# Fitting an antibody to an acidic patch on a Tox-PL-2 domain

This site on a cyanobacterial Tox-PL-2 domain-containing protein posed a mixed chemical problem. Acidic side chains lay among hydrophobic ones across helix, strand and loop, so an antibody had to cover greasy surface without stranding charges or backbone hydrogen-bonding groups.

Target sequence: MTRDEVFEEVAKIISGYTVFQCVDCAAAIKAWLKANGIHGVHLQMTAIGRLKFIVSQRWQAGLDCIAQSGVHQGIEIYGRVFDNLSSEGLKRAEWMADFDCASGEFEVIELEKF

Starting antibody Fv: VH: QVQLQESGPGLVKPSETLSLTCTVSGGSVSNDYYSWGWIRQPPGKGLEWIGSILYGSYAYYNPSLKSRVTISVDTSKNQFSLKMNSMTAADTAVYYCAREQGERLSGRIFRVSSYFDYWGQGTLVTVSS VL: QSALTQPPSVSGAPGQRVAISCTGSSANLGGDRYVHWYQQLPRTAPKLLIYGNDKRPSGVPDRFSGSQSGTSASLVITGLQPEDEADYFCQSRDISLFAEVFGTGTKVTVL

This is the structural model for those sequences.
């Protein structure tokens, strides 16, 4: 499959999910990629501190939260991170910079390289 | 050392679009570690952040201005630019470009909060008929 | 209406100590966000003076110091010099506004 074809299929998967469904969306993208022999990285971002709300300008201009547990996930393929908030993908540095929380501090880990 | 220089018109008519450019030397606008920001200061008043752009493709804006502001990058000229539509007299200000830096605390931990470590000299934009 | 409030002016004689407050809320300083400080000499651009609450960039004298606690921050100038006469601004991030915010500014006058 071409890179563009892969992105189209990932966008279709994303369209089935909404805010607060980042884990289920990431799991669905990863399952489809594995079934098609496409390698990627499963990423998790965790807000540090007592106040766990995460915001993103991709949801309500950053004025409403997208996670209450302090956890957000994405799938990186071909240098782009995909999540439930938008179908276009962001470079990892842009994806990391898109979010905010009360402390402004996050940890990013690779849950799985597949 | 990084240096920034604003350029653009000093006078804009009401309802027209402001277009400013910041030329960066001693560094690259394509650097993933820095954002590139615009801040304005009405005469005799305080500072207002307009927005910033990371690596020329991901911009974040003051929500109070977002509907009429666009920030973009021209990597071939090592420049970033501000467009602001529908200018009014309230938009008369000195406009600064600046480099915005987050803090990287450890290998997996980062801080998204920002400070502006290098500033251009500023350019006065007057909105008048 | 700034989310960060500063006194409009403070003054001191050469050699004296002055302190500039920066008062915020739970949406900024009270959320453990860092505060940063800028010095703006007359007719010049702002210059970074303190970052990360209390850190000085290279070239900033140690008579400038910063601190932050709760919803407030302070910039202290000891051994006040004539060249310290300037406007001073605090800056932080406000999560409820989803914006970088600057304080209202303080003019320091050296008597």
């Amino acid at each position: 499959m071409t890179r563009d074809e892969v992105f189209e299929e990932v966008a279709k998967i994303i369209s089935g999910y909404t805010v607060f469904q980042c884990v289920d969306c990431a799991a669905a993208i990863k399952a489809w990629l594995k079934a098609n022999g496409i390698h990627g990285v499963h990423l998790q971002m965790t807000a540090i501190g007592r106040l766990k709300f995460i915001v993103s300008q991709r949801w309500q201009a950053g004025l409403d939260c997208i996670a209450q547990s302090g956890v957000h996930q994405g799938i990186e393929i071909y240098g782009r991170v995909f999540d439930n908030l938008s179908s276009e993908g962001l470079k990892r540095a842009e994806w990391m910079a898109d979010f905010d929380c009360a402390s402004g501090e996050f940890e990013v880990i690779e849950l799985e390289k597949f | 050392q990084v240096q920034l220089q604003e350029s653009g018109p000093g006078l804009v008519k009401p309802s027209e679009t402001l277009s400013l450019t910041c030329t960066v030397s001693g560094g690259s606008v394509s650097n993933d570690y820095y954002s590139w920001g615009w801040i304005r200061q009405p005469p005799g008043k305080g500072l207002e952040w307009i927005g910033s752009i990371l690596y020329g493709s991901y911009a974040y804006y003051n929500p109070s201005l977002k509907s009429r502001v666009t920030i973009s990058v021209d990597t071939s000229k090592n420049q970033f630019s501000l467009k602001m539509n529908s200018m009014t007299a309230a938009d008369t200000a000195v406009y600064y470009c600046a480099r915005e830096q987050g803090e990287r605390l450890s290998g997996r931990i980062f801080r998204v909060s920002s400070y502006f470590d290098y500033w251009g000299q500023g350019t006065l934009v007057t909105v008048s008929s | 209406q700034s989310a960060l409030t500063q006194p409009p002016s403070v003054s001191g004689a050469p050699g004296q100590r002055v302190a500039i407050s920066c008062t915020g809320s739970s949406a900024n300083l009270g959320g453990d966000r860092y505060v940063h400080w800028y010095q703006q000499l007359p007719r010049t651009a702002p210059k970074l003076l303190i970052y990360g609450n209390d850190k000085r960039p290279s070239g900033v004298p140690d008579r400038f110091s910063g601190s932050q606690s709760g919803t407030s921050a302070s910039l202290v100038i000891t051994g006040l010099q004539p060249e310290d006469e300037a406007d001073y601004f605090c800056q932080s991030r406000d999560i409820s506004l989803f914006a970088e915010v600057f304080g209202t500014g303080t003019k320091v006058t050296v008597l």

All structures were computed, and each mutation's effect was judged from the predicted interface, with nothing measured. Numbering runs sequentially along each chain, without an antibody numbering scheme. Each variant was built on the running best and compared with it, and mutations were carried forward only where stated.

## 1. Heavy S57N/Y58T

In CDR-H2, heavy Ser57 hydrogen-bonded to target Glu94, while heavy Tyr58 bonded to target Gln57 and Asp98 and lay against Leu90, Glu94 and Asp98. Computed binding went down. Heavy Asn57 only grazed target Glu94, and heavy Thr58 engaged that glutamate alone. Threonine probably lacked the reach of the ring.

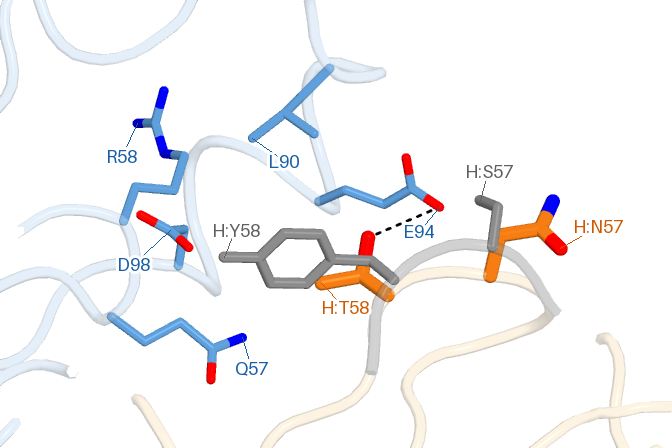
Heavy S57N/Y58T near target Gln57, Glu94 and Asp98, with old side chains gray, new ones orange and target residues blue. Throughout, dashed lines are the polar contacts of just the one model drawn; only those that persist from model to model count as bonds in the text.

## 2. Light R33Q

Light Arg33 in CDR-L1 formed a salt bridge with target Asp100, bonded to the Cys101 backbone and rested on Ser103. The calculation strongly disfavored the mutation and gave no reliable pose. Glutamine can donate hydrogen bonds but is shorter and neutral, so the target aspartate likely needed arginine's charge or reach.

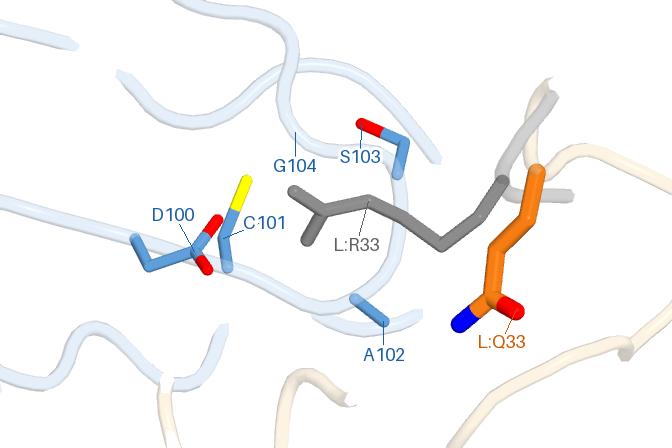
Light R33Q overlaid on the earlier pose, near target Asp100, Cys101 and Ser103.

## 3. Heavy F110I/R111F

In CDR-H3, heavy Phe110 contacted target Met45, Met96, Phe106 and Val108 and paired backbones with Phe106. Heavy Arg111 salt-bridged target Glu105 and bonded to the Ser103 backbone. Replacing both was predicted to be very damaging, and the binding mode became uncertain. Losing the aromatic packing, the charge pair or both could explain it.

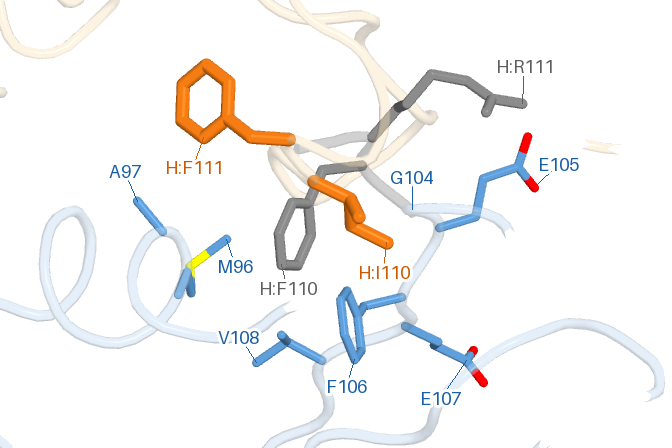
Heavy F110I/R111F placed on the earlier pose, beside target Met96, Glu105 and Phe106.

## 4. Heavy R108N and light R33Y

Heavy Arg108 paired its backbone with target Val108 and touched Ile109, while light Arg33 held target Asp100. Computed binding fell sharply, leaving no trustworthy pose. Tyrosine, like glutamine, removed the charge at light 33. That alone may have sufficed, so little could be concluded about heavy Asn108.

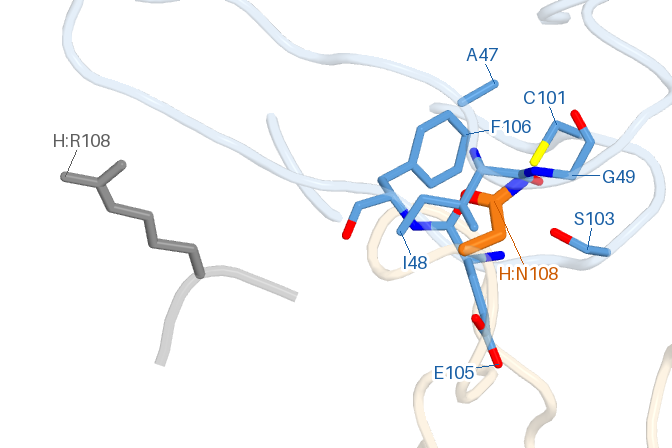
Heavy R108N overlaid on the earlier pose, with target Ile48, Glu105 and Phe106.

## 5. Heavy V112T and light F98W

Heavy Val112 sat against target Asp100, Gly104 and Phe106, pairing backbones with Gly104. Light Phe98 in CDR-L3 covered target Val55, Gln57 and Gly62. The calculation strongly favored this variant, and it became the running best.

Heavy Thr112 kept the backbone pairing and added hydrogen bonds to target Asp100 and the Gly104 backbone. Light Trp98 extended onto target Ser56, Asp98, Phe99 and Asp100 and bonded to the Gly62 backbone. Elsewhere, light Asp32 gained a salt bridge to target Arg50, and heavy Tyr58 reached target Ala97, although heavy Ser57 and Tyr58 lost their hydrogen bonds.

Threonine offers a hydroxyl within valine's shape, and tryptophan a broader ring with an NH donor. Both plausibly suited this partly polar surface, but their contributions could not be separated.

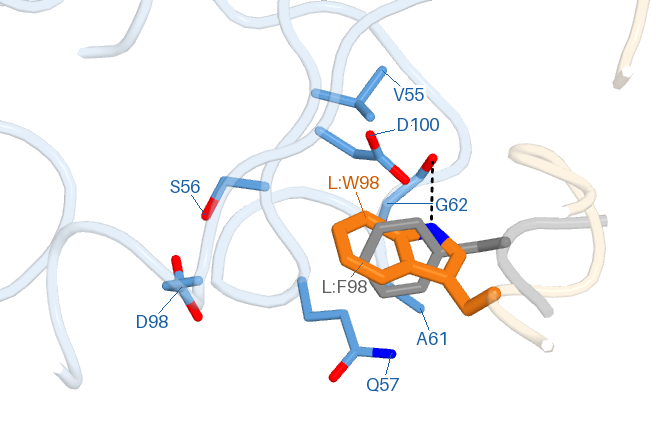
Light F98W among target Val55, Gln57, Gly62 and Asp100.

## 6. Light G30E/S96D

The light Gly30 backbone hydrogen-bonded to target Arg50, and light Ser96 merely brushed target Leu63. These mutations were predicted to be very harmful. The pose shifted, light Glu30 found no stable partner, and light Asp96 remained peripheral. Light Gly31 and Arg33 lost their bonds to the target backbone at Ser103 and Ala102. CDR-L1 may have needed glycine's flexibility, or the acidic site may have repelled the added charge.

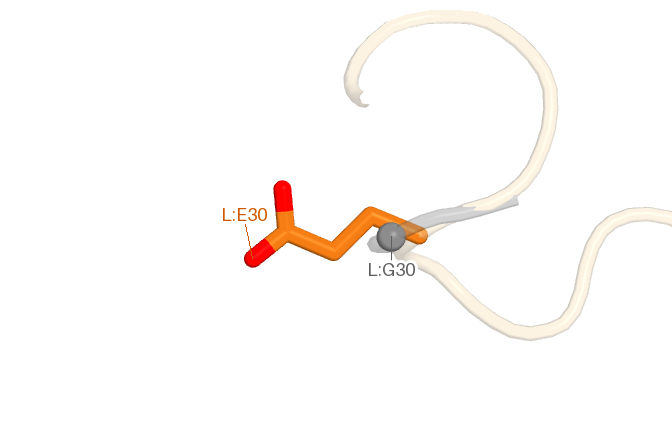
Light G30E, with no target residue close enough to be drawn.

## 7. Heavy L54D/R111H

Heavy Leu54 had no persistent target contact in the running best, whereas heavy Arg111 paired with target Glu105. Computed binding dropped steeply, and no dependable pose emerged. Short, mostly neutral histidine would be a poor partner for glutamate, though the new aspartate could also have hurt near an acidic surface.

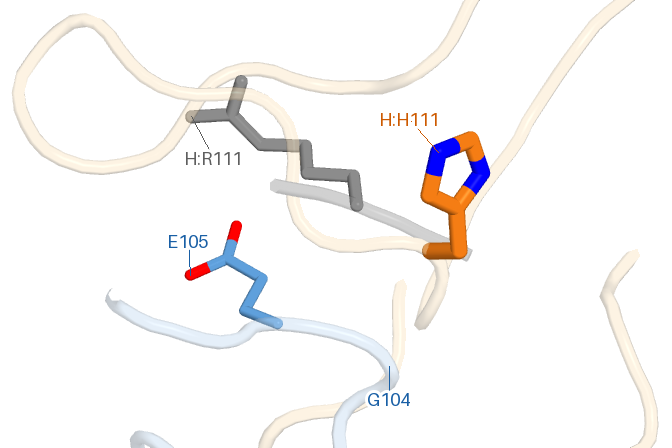
Heavy R111H superimposed on the earlier pose, beside target Gly104 and Glu105.

## 8. Heavy T112P and light W98F

Heavy Thr112 bonded to target Asp100 and Gly104, and light Trp98 spanned the surface from target Val55 to Asp100. The pair was heavily disfavored by the calculation. Heavy Pro112 hardly reached target Gly104, while light Phe98 lost target Asp98, Phe99, Asp100 and the Gly62 hydrogen bond. Proline has neither a hydroxyl nor a backbone NH, so it probably compounded the cost of the smaller ring.

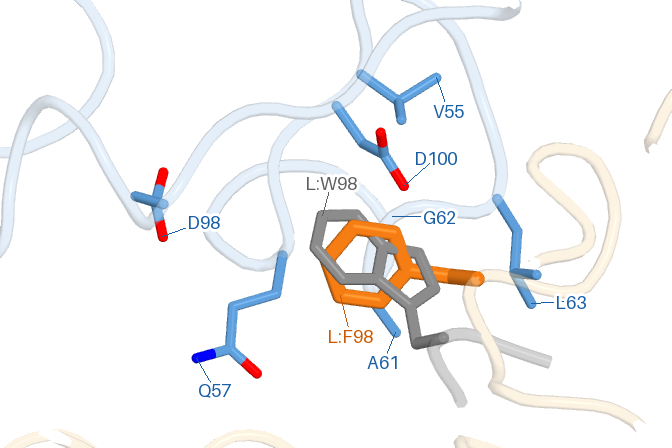
Light W98F near target Val55, Gly62 and Asp100.

## 9. Heavy T112P and light I95L

Here the mutation of heavy Thr112, partner to target Asp100 and Gly104, accompanied one at light Ile95, which lay against target Val55, Asp100 and Cys101. The combination was predicted to be severely damaging, and the pose was unresolved. Proline was the likelier culprit, given the bonds it had lost before, but leucine's effect was not isolated.

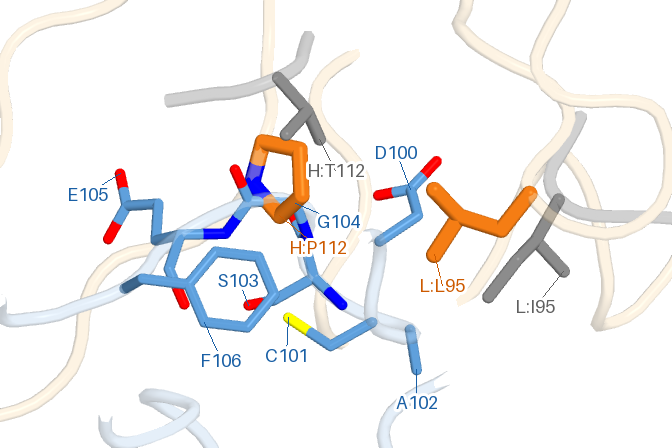
Heavy T112P and light I95L on the earlier pose, near target Asp100, Cys101 and Gly104.

## 10. Heavy S57G/Y58R

Heavy Ser57 now only skimmed target Glu94, and heavy Tyr58 lay on the helix at target Glu94 and Ala97. Computed binding went down substantially. Heavy Gly57 made no lasting contact, and heavy Arg58 salt-bridged target Asp98 but left Ala97. An exposed charge pair may have been worth less than a flat ring against the helix, or glycine may have loosened the loop.

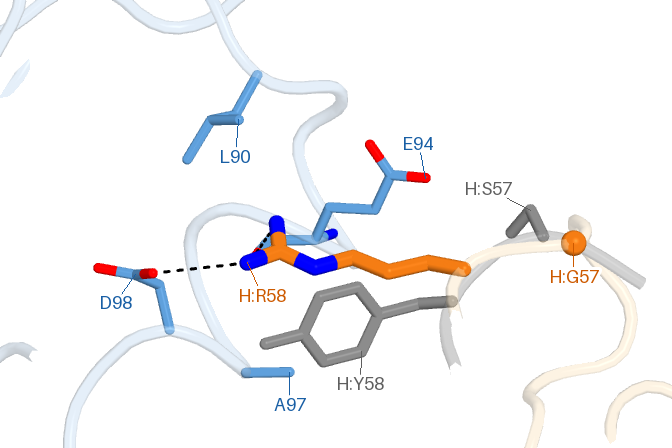
Heavy S57G/Y58R facing target Glu94, Ala97 and Asp98.

## 11. Heavy F110Y/T112F

Heavy Phe110 rested on target Met96 and Ala97 and paired backbones with Phe106, while heavy Thr112 bonded to target Asp100 and Gly104. The calculation strongly disfavored these mutations and could not place the antibody with confidence. A hydroxyl may have been unwelcome in the hydrophobic patch, and a phenyl ring probably crowded the spot that valine and threonine had fitted.

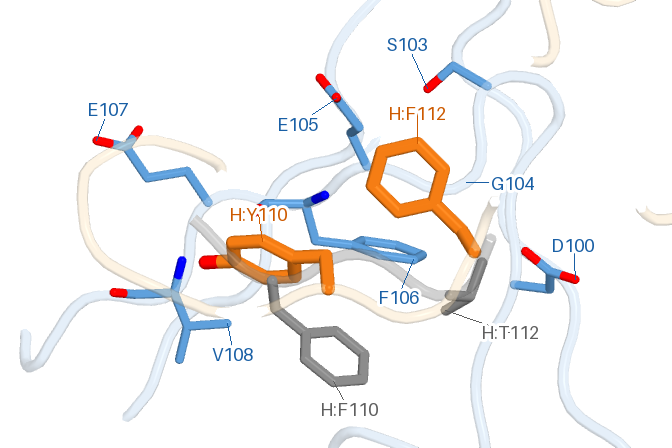
Heavy F110Y/T112F overlaid on the earlier pose, with target Asp100, Gly104 and Phe106.

## 12. Heavy L54F and light D32Y

Heavy Leu54 lacked a consistent target partner, and light Asp32 salt-bridged target Arg50. This variant was predicted to be harmful. Heavy Phe54 reached target Glu94 and Ala97, and light Tyr32 lay on target Ser103. However, the salt bridge disappeared, as did the backbone bonds from light Gly30 and Gly31. The added packing apparently did not repay those CDR-L1 losses.

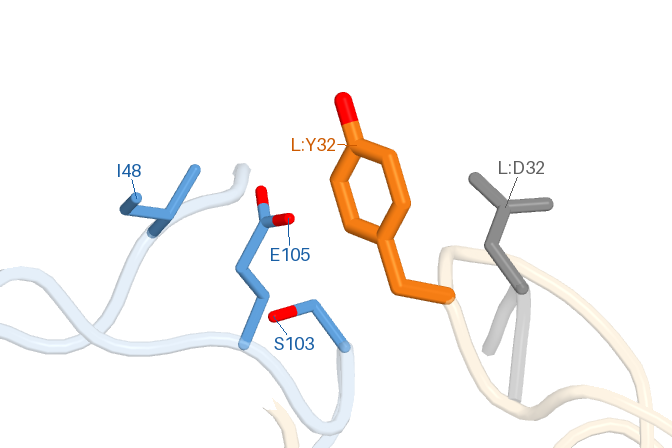
Light D32Y near target Ile48, Ser103 and Glu105, with the old binder laid onto the new pose.

## 13. Light G31E/D32E

Light Gly31 paired backbones with target Ser103, next to the bridge from light Asp32 to target Arg50. Computed binding declined markedly. Light Glu31 took over the bridge but lost the pairing, and light Glu32 bonded to the target Arg50 backbone instead. Light Gly30 and Trp98 also lost hydrogen bonds. Keeping a charge pair was seemingly not enough without the original loop geometry.

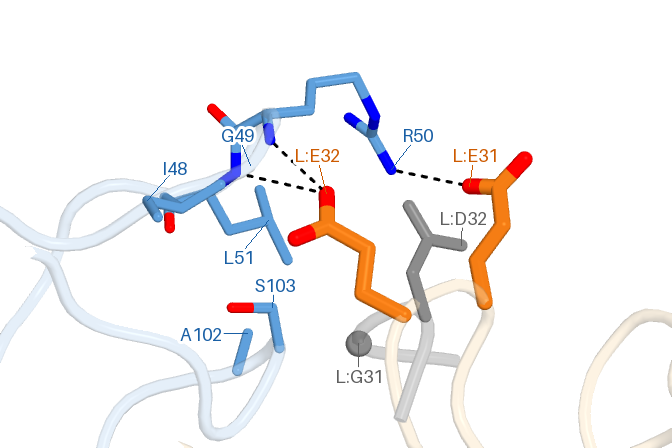
Light G31E/D32E beside target Gly49, Arg50 and Ser103.

## 14. Light G31I/I95T

Light Gly31 bonded to the target Ser103 backbone, and light Ile95 covered target Val55, Asp100 and Cys101. The prediction was that these mutations were highly damaging, with no credible pose. Branched isoleucine may have obstructed the close backbone approach, while threonine would have offered less hydrophobic surface.

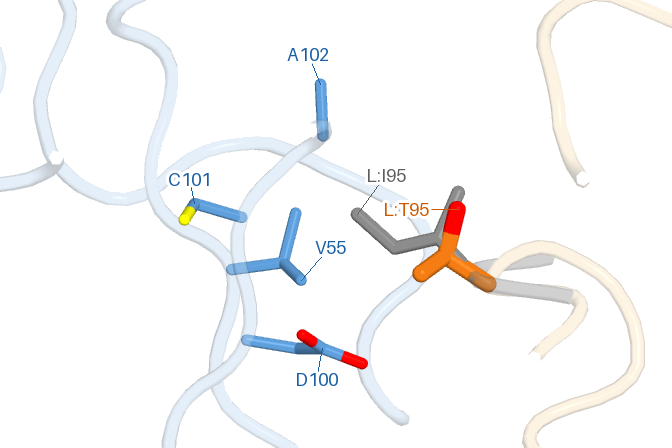
Light I95T placed on the earlier pose, near target Val55, Asp100 and Cys101.

## 15. Heavy Y60N

Heavy Tyr60 in CDR-H2 had no regular contact with the target. Computed binding went up, and Asn60 joined the running best. It only grazed target Gln57, and heavy Ile109 lost its contact with target Glu107, so the contacts did not explain the gain.

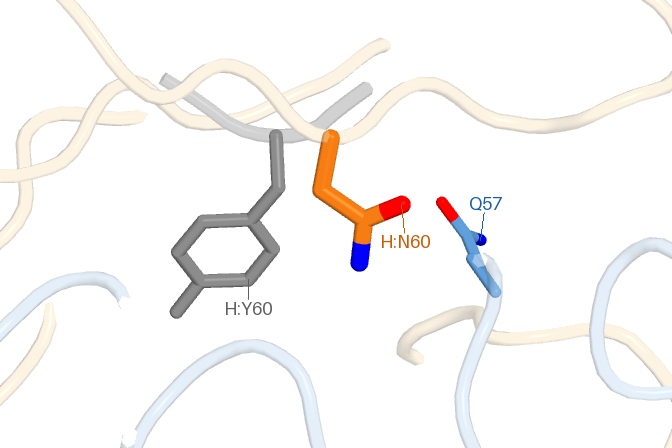
Heavy Y60N beside target Gln57.

## 16. Heavy E103P and light I95L

Heavy Glu103 in CDR-H3 had no stable target partner, and light Ile95 touched target Val55, Asp100 and Cys101. The pair was predicted to be advantageous, and both entered the running best. Heavy Pro103 brushed target Ala97, and light Leu95 exchanged target Val55 for Phe53. Light Arg33 gave up its contacts with target Ala102 and Ser103.

Proline may have stiffened the loop or helped by removing an unpaired negative charge, and leucine may have fitted better. Neither was tested alone, but the result supported blaming heavy Pro112 in variant 9.

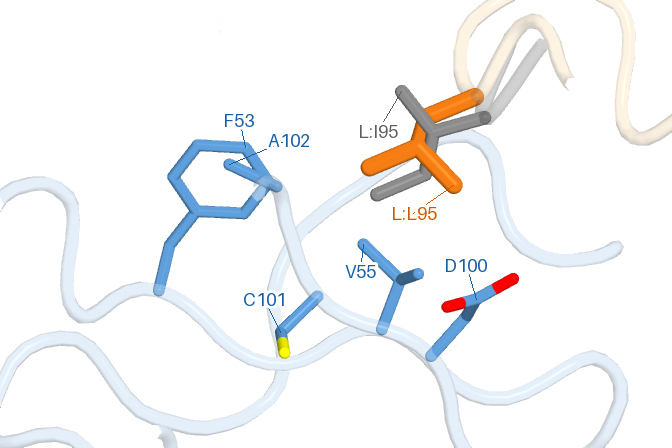
Light I95L near target Phe53, Val55 and Cys101.

## 17. Light D32G

Light Asp32 still formed its salt bridge with target Arg50. Computed binding went down sharply. Light Gly32 scarcely touched target Ala102 and Ser103, and light Gly30 lost its bond to target Arg50 too. This single mutation suggested that aspartate both paired with the arginine and held CDR-L1 in position.

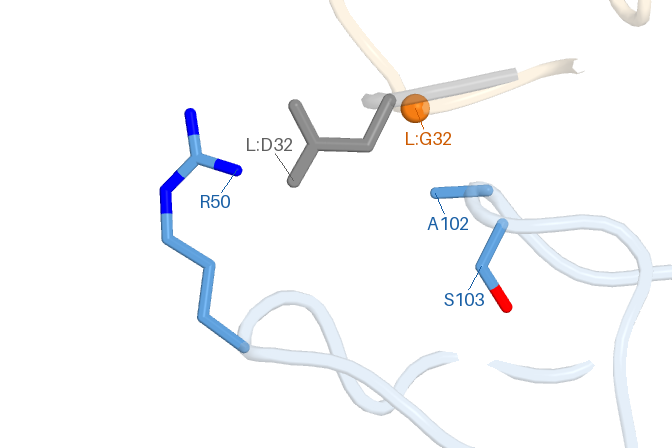
Light D32G near target Arg50, Ala102 and Ser103.

## What this target wants from a binder

The best design was variant 16, carrying heavy Y60N/E103P/V112T and light I95L/F98W. Its modelled interface was confident, and its computed binding was far above that of the start.

Final antibody Fv: VH: QVQLQESGPGLVKPSETLSLTCTVSGGSVSNDYYSWGWIRQPPGKGLEWIGSILYGSYANYNPSLKSRVTISVDTSKNQFSLKMNSMTAADTAVYYCAREQGPRLSGRIFRTSSYFDYWGQGTLVTVSS VL: QSALTQPPSVSGAPGQRVAISCTGSSANLGGDRYVHWYQQLPRTAPKLLIYGNDKRPSGVPDRFSGSQSGTSASLVITGLQPEDEADYFCQSRDLSLWAEVFGTGTKVTVL

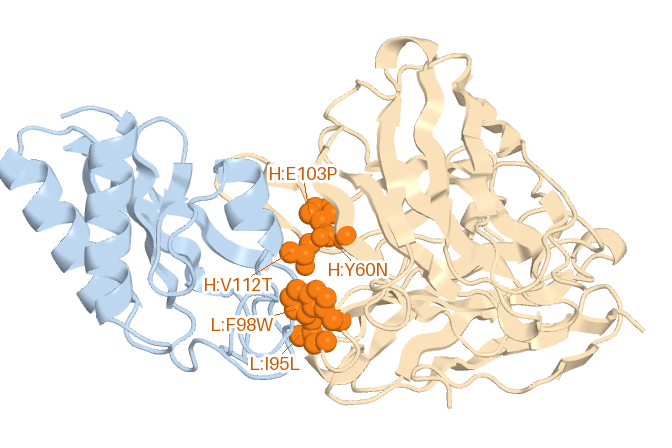
The final complex, with the target pale blue, the binder pale orange and side chains that differ from the start as orange spheres.

The predictions favored a CDR-H3 that paired backbones with target Gly104, Phe106 and Val108. Along it, they preferred phenylalanine at heavy 110 against target Met96, Ala97 and Phe106, arginine at heavy 111 for target Glu105, and small, polar threonine at heavy 112 for target Asp100.

The clearest evidence on charge came from single mutations, which supported light Arg33 opposite target Asp100 and light Asp32 opposite target Arg50. Light Arg93 also bridged target Asp100 but was never varied. Paired mutations pointed, less firmly, to glycines at light 30 and 31, leucine at light 95, tryptophan at light 98 and tyrosine at heavy 58. At the margins, the calculation preferred heavy Asn60 and accepted heavy Pro103.

It disfavored variants that removed the charge-pairing arginines, put proline or bulk at heavy 112, or gave up CDR-L1 backbone bonds for new side-chain contacts.